# Designing a minibinder for an ABM domain protein

The target is an ABM domain-containing protein from Acidobacteriota, possibly represented here by one domain. Its binding site combines strands, a neighbouring helix and loops.

Target sequence: MFAHVWRMRGKRKKAEDYEKFGRQITLSTLKKIDGCLDAYFLKVAEARKPEYLWVVLWRDQEALEAARTSPAWREQIKKFETGKFYKTIPIEWVCESLGSFEEPGAPKSAKAEKSPKAEKAEDGAPPREGGRKAFAPPTP

The starting binder is an 82-residue helical protein: MSEAEEEADREFQAKLARFRDNAEKVLDDGTPEEQKRVDEIVDKVNKLLNADRYDPAIRAKIVPLFEQGLVVYREFLERKSQ

All structures and binding effects described here come from computer predictions of the complex, not from measurements. Each round changes the parent sequence, the best binder so far, and is judged against it.

## Round 1

Problem: Binder Asn46 packs against target Tyr86 and Ile89 and hydrogen-bonds to the Thr88 backbone, while binder Val63 makes no steady contact. What does Asn46Val/Val63Gln do?

Solution: The pair is predicted to be helpful and becomes the parent sequence. Val46 gives up the hydrogen bond but keeps the packing, and binder Asn50 and Ala51 gain backbone hydrogen bonds to target Arg74. Gln63 stays clear. A nonpolar side chain plausibly suits Tyr86 and Ile89, though neither change is tested alone.

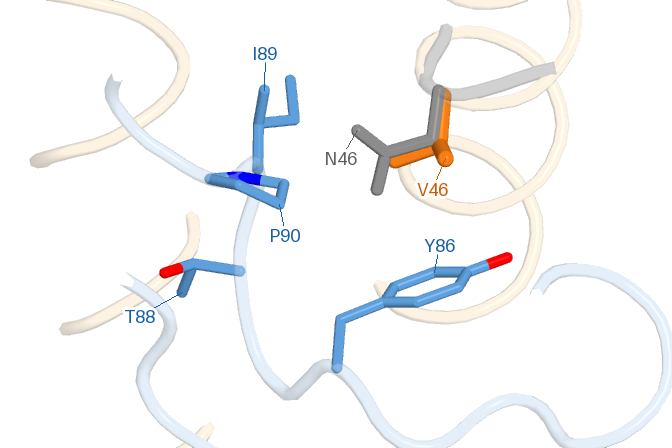
Asn46Val near target Tyr86, Thr88 and Ile89, with the old side chain gray, the new one orange and target residues blue. These views use one predicted model apiece and draw its polar contacts as dashes; a bond that most other predictions lack is treated as absent in the text.

## Round 2

Problem: Binder Glu67, in helix 3, has no steady target contact. How does Glu67Asp fare?

Solution: It is predicted to be harmless, and the parent sequence stays. Asp67 keeps the charge and also lies outside the interface.

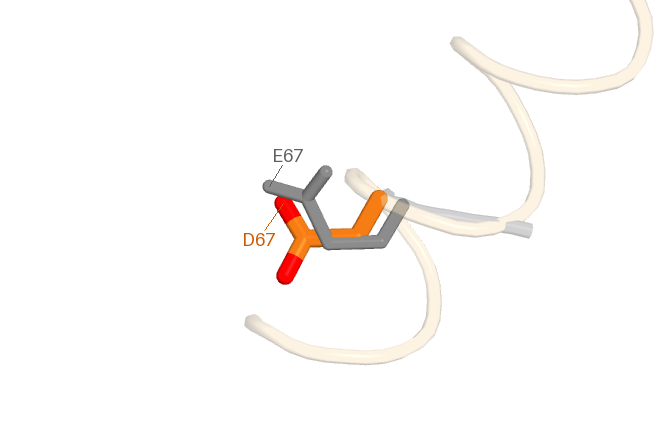
Glu67Asp, with no target residue close enough to draw.

## Round 3

Problem: Binder Asp43 hydrogen-bonds to target Tyr86, the Ala51 backbone bonds to target Arg74, and binder Tyr54 has no steady partner. What follows from Asp43Phe/Ala51Gly/Tyr54Phe?

Solution: The set is predicted to be very harmful and is dropped. The binder shifts, Phe43 rests on target Lys84, and both bonds disappear, as does binder Asn50's contact with target Ile77. Phenylalanine cannot replace the hydrogen bond, and glycine may loosen helix 2.

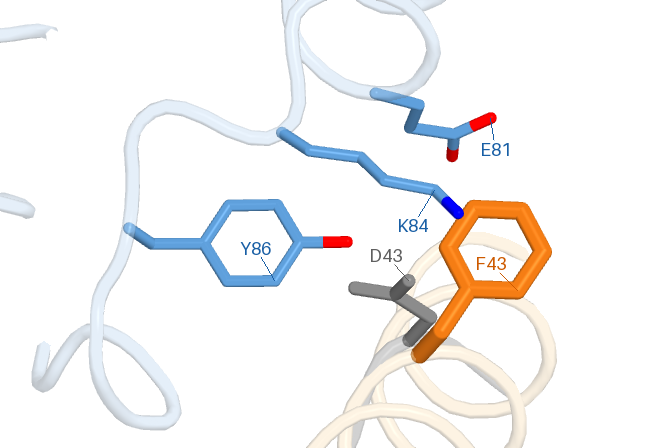
Asp43Phe near target Glu81, Lys84 and Tyr86.

## Round 4

Problem: Binder Val45 packs against target Ile89. What is the effect of Val45Met?

Solution: This change is predicted to be helpful and is carried forward. Met45 still touches Ile89, and binder Arg20 regains a contact there that it lost in round 1. The longer, flexible nonpolar chain probably fits better around the isoleucine.

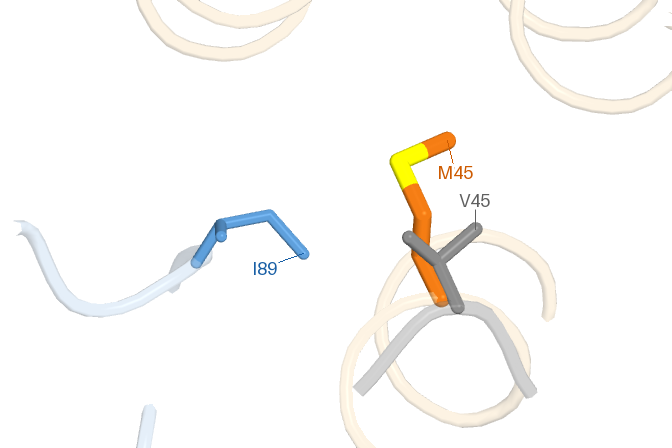
Val45Met beside target Ile89.

## Round 5

Problem: Binder Asn50 touches target Ile77 and hydrogen-bonds to Glu81 and, through its backbone, Arg74. What happens with Asn50Ser?

Solution: Serine is predicted to be very harmful, so Asn50 stays. Ser50 still bonds to Glu81 but loses Ile77 and Arg74, suggesting that this position needs reach as well as a hydrogen-bond donor.

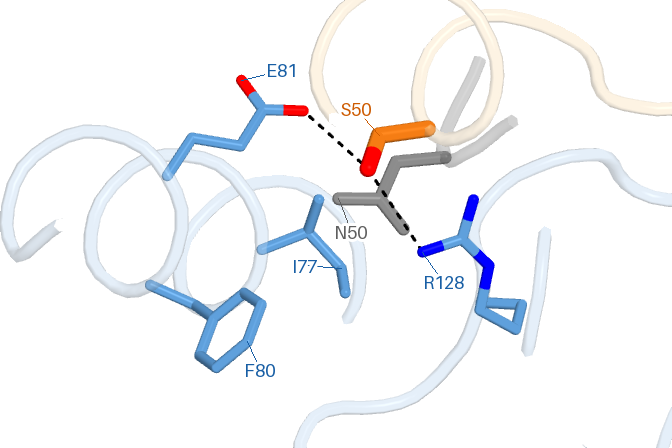
Asn50Ser near target Ile77, Phe80 and Glu81.

## Round 6

Problem: Binder Ala17, in helix 1, has no steady target contact. What does Ala17Met do?

Solution: The change is predicted to be harmless but is not kept. The binder shifts, and Met17 only grazes Ala136 and Pro137 in the target's tail, which is probably too flexible to offer much grip.

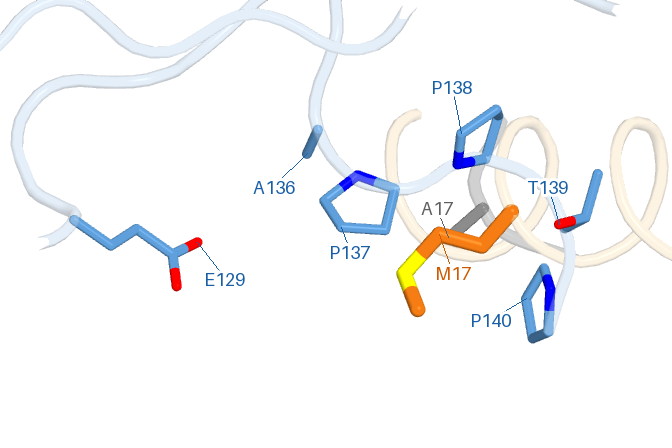
Ala17Met near target Ala136 and Pro137.

## Round 7

Problem: Binder Arg20 packs against target Ile89 and Ile91 and bonds to the Ile89 backbone. Binder Ser2 and Ala17 have no steady partners. How does Ser2Thr/Ala17Glu/Arg20Ala fare?

Solution: Predicted to be very helpful, this trio becomes the parent sequence. Ala20 touches both isoleucines and makes a backbone hydrogen bond with target Thr88, Glu17 packs on Ile91, and Thr2 stays clear. Binder Gln13 now bonds to the target Glu92 backbone and binder Asp21 pairs with target Arg9, although binder Asp39 loses its salt bridge to target Lys11. Removing a long, positive side chain may let helix 1 settle against the strand, but the credit belongs to the set.

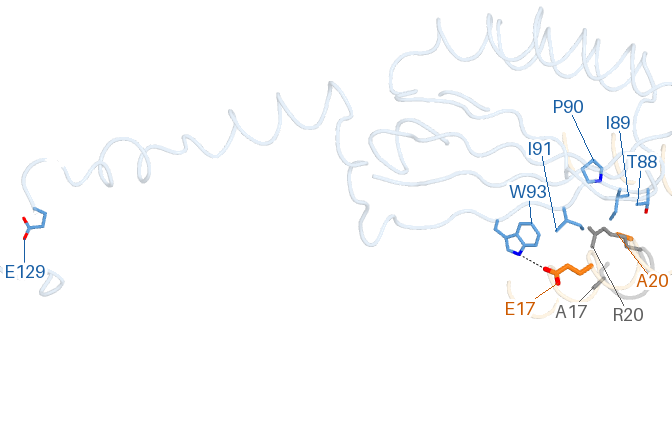
Arg20Ala and Ala17Glu near target Thr88, Ile89 and Ile91.

## Round 8

Problem: Binder Phe19 packs against target Ile89. What comes of Phe19His?

Solution: Histidine is predicted to be harmless, and Phe19 is retained. His19 also touches Ile89, so either ring seems to serve, even though binder Ala20 loses its contacts with target Thr88 and Ile89.

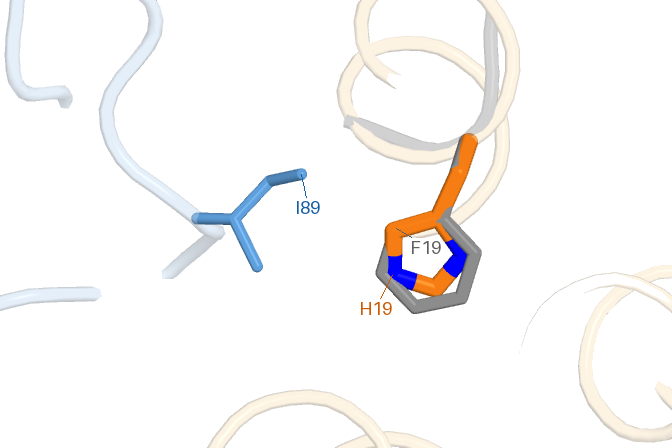
Phe19His beside target Ile89.

## Round 9

Problem: Binder Glu17 touches target Ile91, and binder Ala20 touches Thr88, Ile89 and Ile91. Binder Gln68 has no steady contact. What does Glu17Ala/Ala20Arg/Gln68Glu do?

Solution: Together these are predicted to be very harmful and are discarded. Arg20 bonds to the target backbone at Ile89 and Pro90, but the binder moves, Ala17 loses Ile91, and binder Gln13 and Asp21 lose their partners. Glu68 stays clear. This largely undoes round 7, supporting the importance of positions 17 and 20 together.

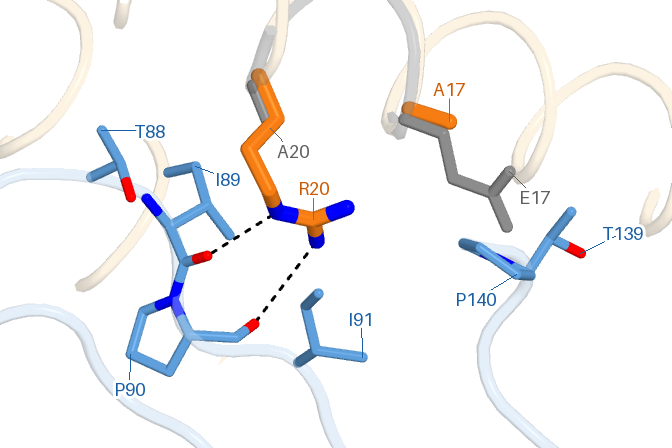
Ala20Arg and Glu17Ala near target Ile89, Pro90 and Ile91, with the old binder overlaid on the new pose.

## Round 10

Problem: Binder Glu17, Asp21 and Met45 contact target Ile91, Arg9 and Ile89, respectively. What happens with Glu17Val/Asp21Trp/Met45Gln?

Solution: The combination is predicted to be very harmful, leaving the parent sequence in place. Val17 and Trp21 both touch Ile91 and Gln45 touches Ile89, but the binder shifts and loses position 21's salt bridge and Gln13's hydrogen bond. A bulky tryptophan and a polar neighbour for Ile89 could both contribute.

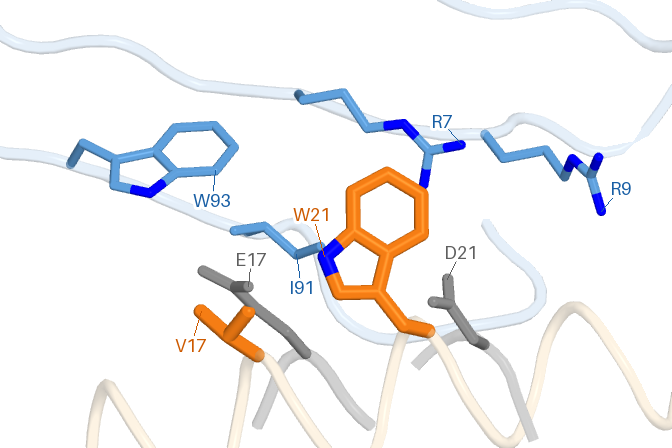
Glu17Val and Asp21Trp near target Arg7, Arg9, Ile91 and Trp93.

## Round 11

Problem: Binder Glu24 forms a salt bridge with target Arg9 and packs against Lys87. How does Glu24Asp fare?

Solution: It is predicted to be harmless and is not adopted. Asp24 pairs with Lys87 and packs against Arg9 instead. With positive partners on both sides, either acid apparently finds one.

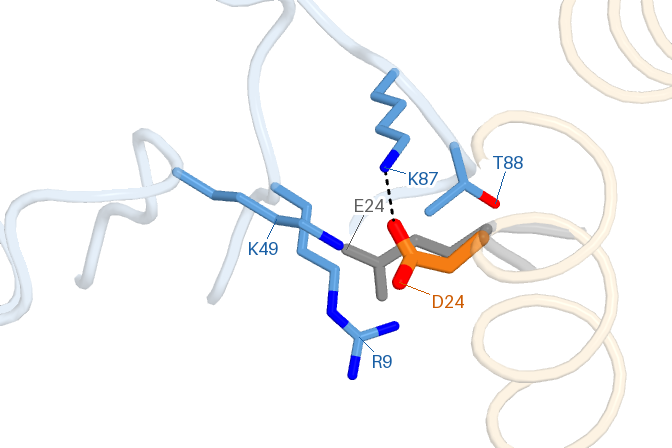
Glu24Asp near target Arg9, Lys49 and Lys87.

## Round 12

Problem: Binder Leu27 packs against target Lys87, binder Asp28 pairs with Lys49 and Lys87, and binder Val42 touches Tyr86, Thr88 and Ile89. What follows from Leu27Asp/Asp28Glu/Val42Ala?

Solution: These changes are predicted to be very harmful and are rejected. The binder shifts, Asp27 takes over both salt bridges, Glu28 loses contact, and Ala42 only brushes Ile89. Since the lysines still have a partner, lost nonpolar packing is a plausible cause.

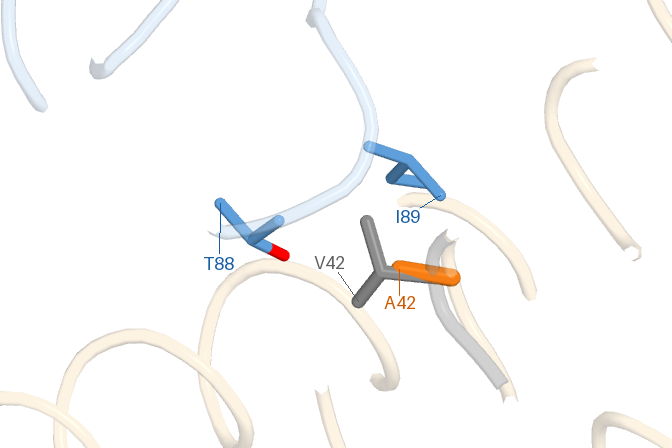
Val42Ala near target Thr88 and Ile89, with the old binder overlaid on the new pose.

## Round 13

Problem: Binder Ala20 lies against target Thr88, Ile89 and Ile91, binder Asp28 pairs with Lys49 and Lys87, and binder Asp39 grazes Lys11. What does Ala20Leu/Asp28Tyr/Asp39Glu do?

Solution: The trio is predicted to be very harmful and is set aside. Leu20 keeps both isoleucines and adds target Phe135, Tyr28 rests on Lys49 without salt bridges, and Glu39 grazes Lys87. The binder moves, and its Gln13, Leu16 and Glu17 lose contact. Lost charge pairing or crowding at position 20 may be responsible.

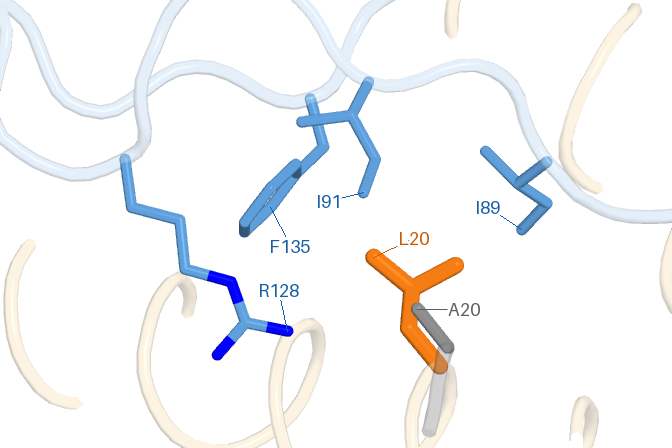
Ala20Leu near target Ile89, Ile91 and Phe135, with the old binder overlaid on the new pose.

## Round 14

Problem: Binder Leu27 packs against target Lys87, while binder Asn50 touches Ile77 and bonds to Glu81. What is the effect of Leu27Gln/Asn50Glu?

Solution: This pair is predicted to be very harmful and is not kept. Gln27 retains its packing and adds a bond to the Lys87 backbone. Glu50 keeps Ile77 but loses Glu81, and repulsion between the two acids is a likely, though unisolated, cause.

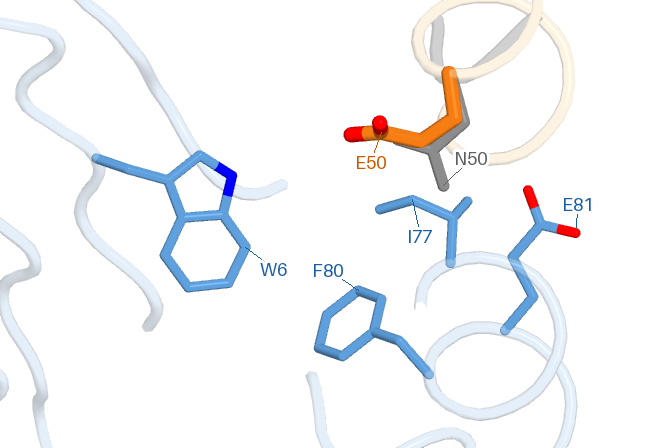
Asn50Glu near target Ile77, Phe80 and Glu81.

## Round 15

Problem: Binder Gln13 hydrogen-bonds to the backbone of target Glu92. What comes of Gln13Glu?

Solution: On its own, this change is predicted to be very harmful, so Gln13 stays. Glu13 loses contact, the binder shifts, and its Glu17 and Ala20 come off the target isoleucines. Glutamate cannot donate a hydrogen bond as the amide can, and Glu92 may repel it.

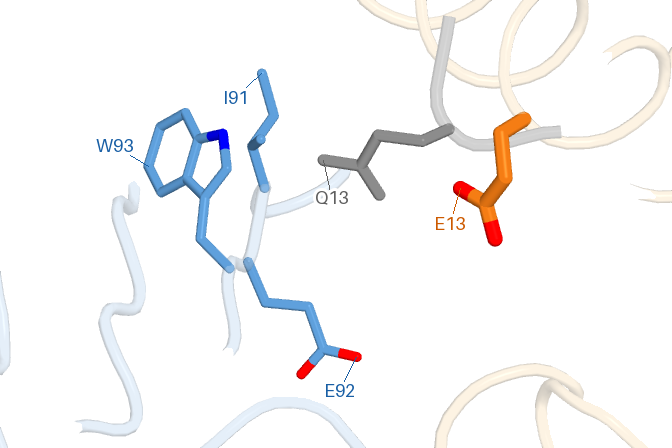
Gln13Glu near target Ile91, Glu92 and Trp93.

## Round 16

Problem: Binder Ala20 contacts target Thr88, Ile89 and Ile91, and binder Glu24 contacts Arg9 and Lys87. How does Ala20Glu/Glu24Asp fare?

Solution: The pair is predicted to be harmless, and the parent sequence stands. Glu20 touches the same residues and adds salt bridges to target Arg7 and Arg9. Asp24 pairs with Arg9 and Lys87, while binder Asp21 loses Arg9. Position 20 can apparently hold a longer chain when its charge suits the arginines.

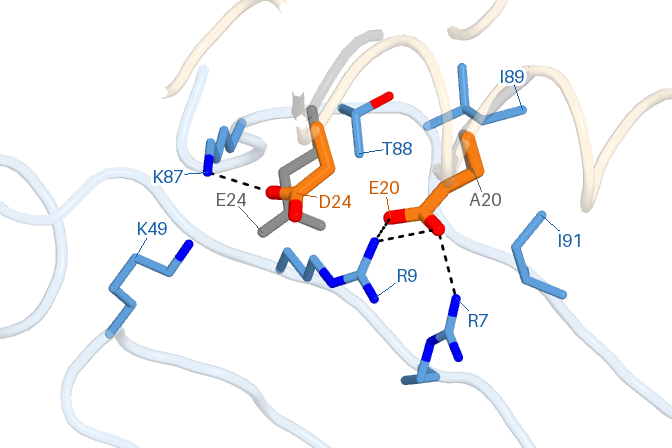
Ala20Glu and Glu24Asp near target Arg7, Arg9, Lys87, Ile89 and Ile91.

## Round 17

Problem: Binder Ala20 sits against target Ile89 and Ile91, with a backbone bond to Thr88. What does Ala20Lys do?

Solution: Lysine is predicted to be very harmful and is discarded. It keeps only Ile89, the binder moves, and its Gln13, Leu16 and Glu17 lose their contacts. Given that glutamate is tolerated, positive charge near target Arg7 and Arg9 seems a better explanation than length alone.

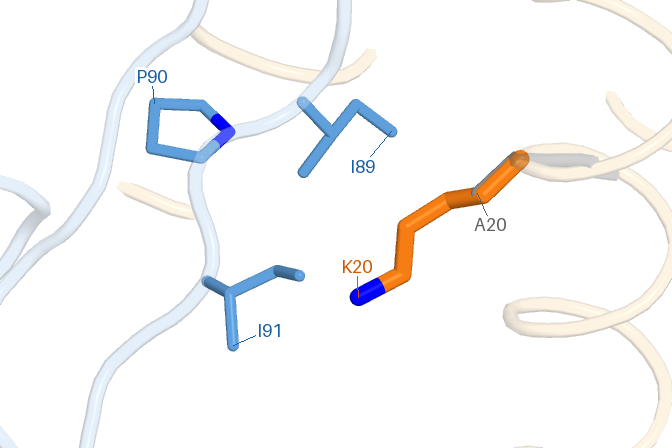
Ala20Lys near target Ile89, Pro90 and Ile91, with the old binder overlaid on the new pose.

## Round 18

Problem: Binder Glu17 packs against target Ile91, and binder Tyr54 grazes target Arg68, Glu92 and Val94. What happens with Glu17Asp/Tyr54Phe?

Solution: These changes are predicted to be very harmful and are dropped. Asp17 only brushes Ile91, Phe54 loses contact, and binder Gln13 loses its hydrogen bond. Aspartate may be too short to pack well, but the missing tyrosine hydroxyl could also matter.

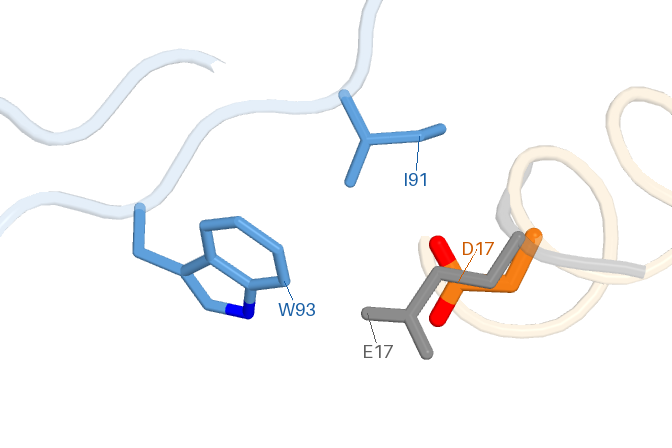
Glu17Asp near target Ile91 and Trp93.

## The final design

The best design comes from round 7 and carries Ser2Thr/Ala17Glu/Arg20Ala/Val45Met/Asn46Val/Val63Gln. It is predicted to bind far better than the start, with a confidently modelled interface.

Final sequence: MTEAEEEADREFQAKLERFADNAEKVLDDGTPEEQKRVDEIVDKMVKLLNADRYDPAIRAKIQPLFEQGLVVYREFLERKSQ

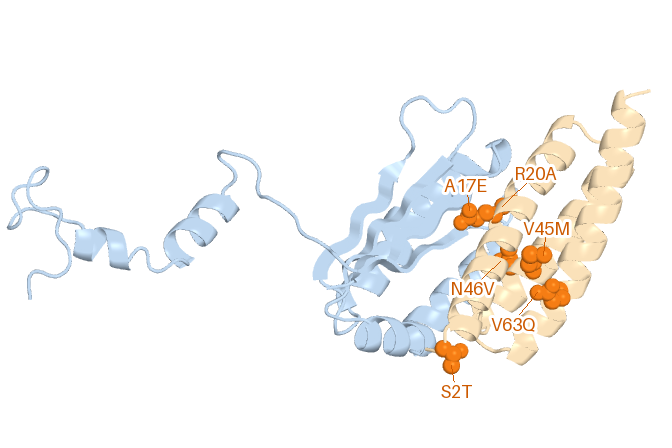
The final complex, with the target pale blue, the binder pale orange and side chains that differ from the start as orange spheres.

## What this target wants

The predictions favor a mostly nonpolar cradle around target Ile89, formed by binder Leu16, Phe19, Ala20, Val42, Met45 and Val46. They also favor acids at binder positions 21, 24 and 28, facing target Arg9, Lys49 and Lys87, with Leu27 packed against Lys87. Position 20 takes alanine or, alongside Asp24, glutamate.

Amides appear to secure the edges, with binder Gln13 at the target Glu92 backbone and binder Asn50 at Ile77 and Glu81. Binder Glu17 reaches target Ile91, and binder Asp43 engages Lys84 and Tyr86.

Single changes argue against glutamate at binder position 13, lysine at 20 and serine at 50. Combined changes caution, less firmly, against an acid at 50, shrinking 17 or 42, and replacing interface acids with aromatic rings. Extra contacts are not favored when they come at the cost of helix 1's hold on the target strand.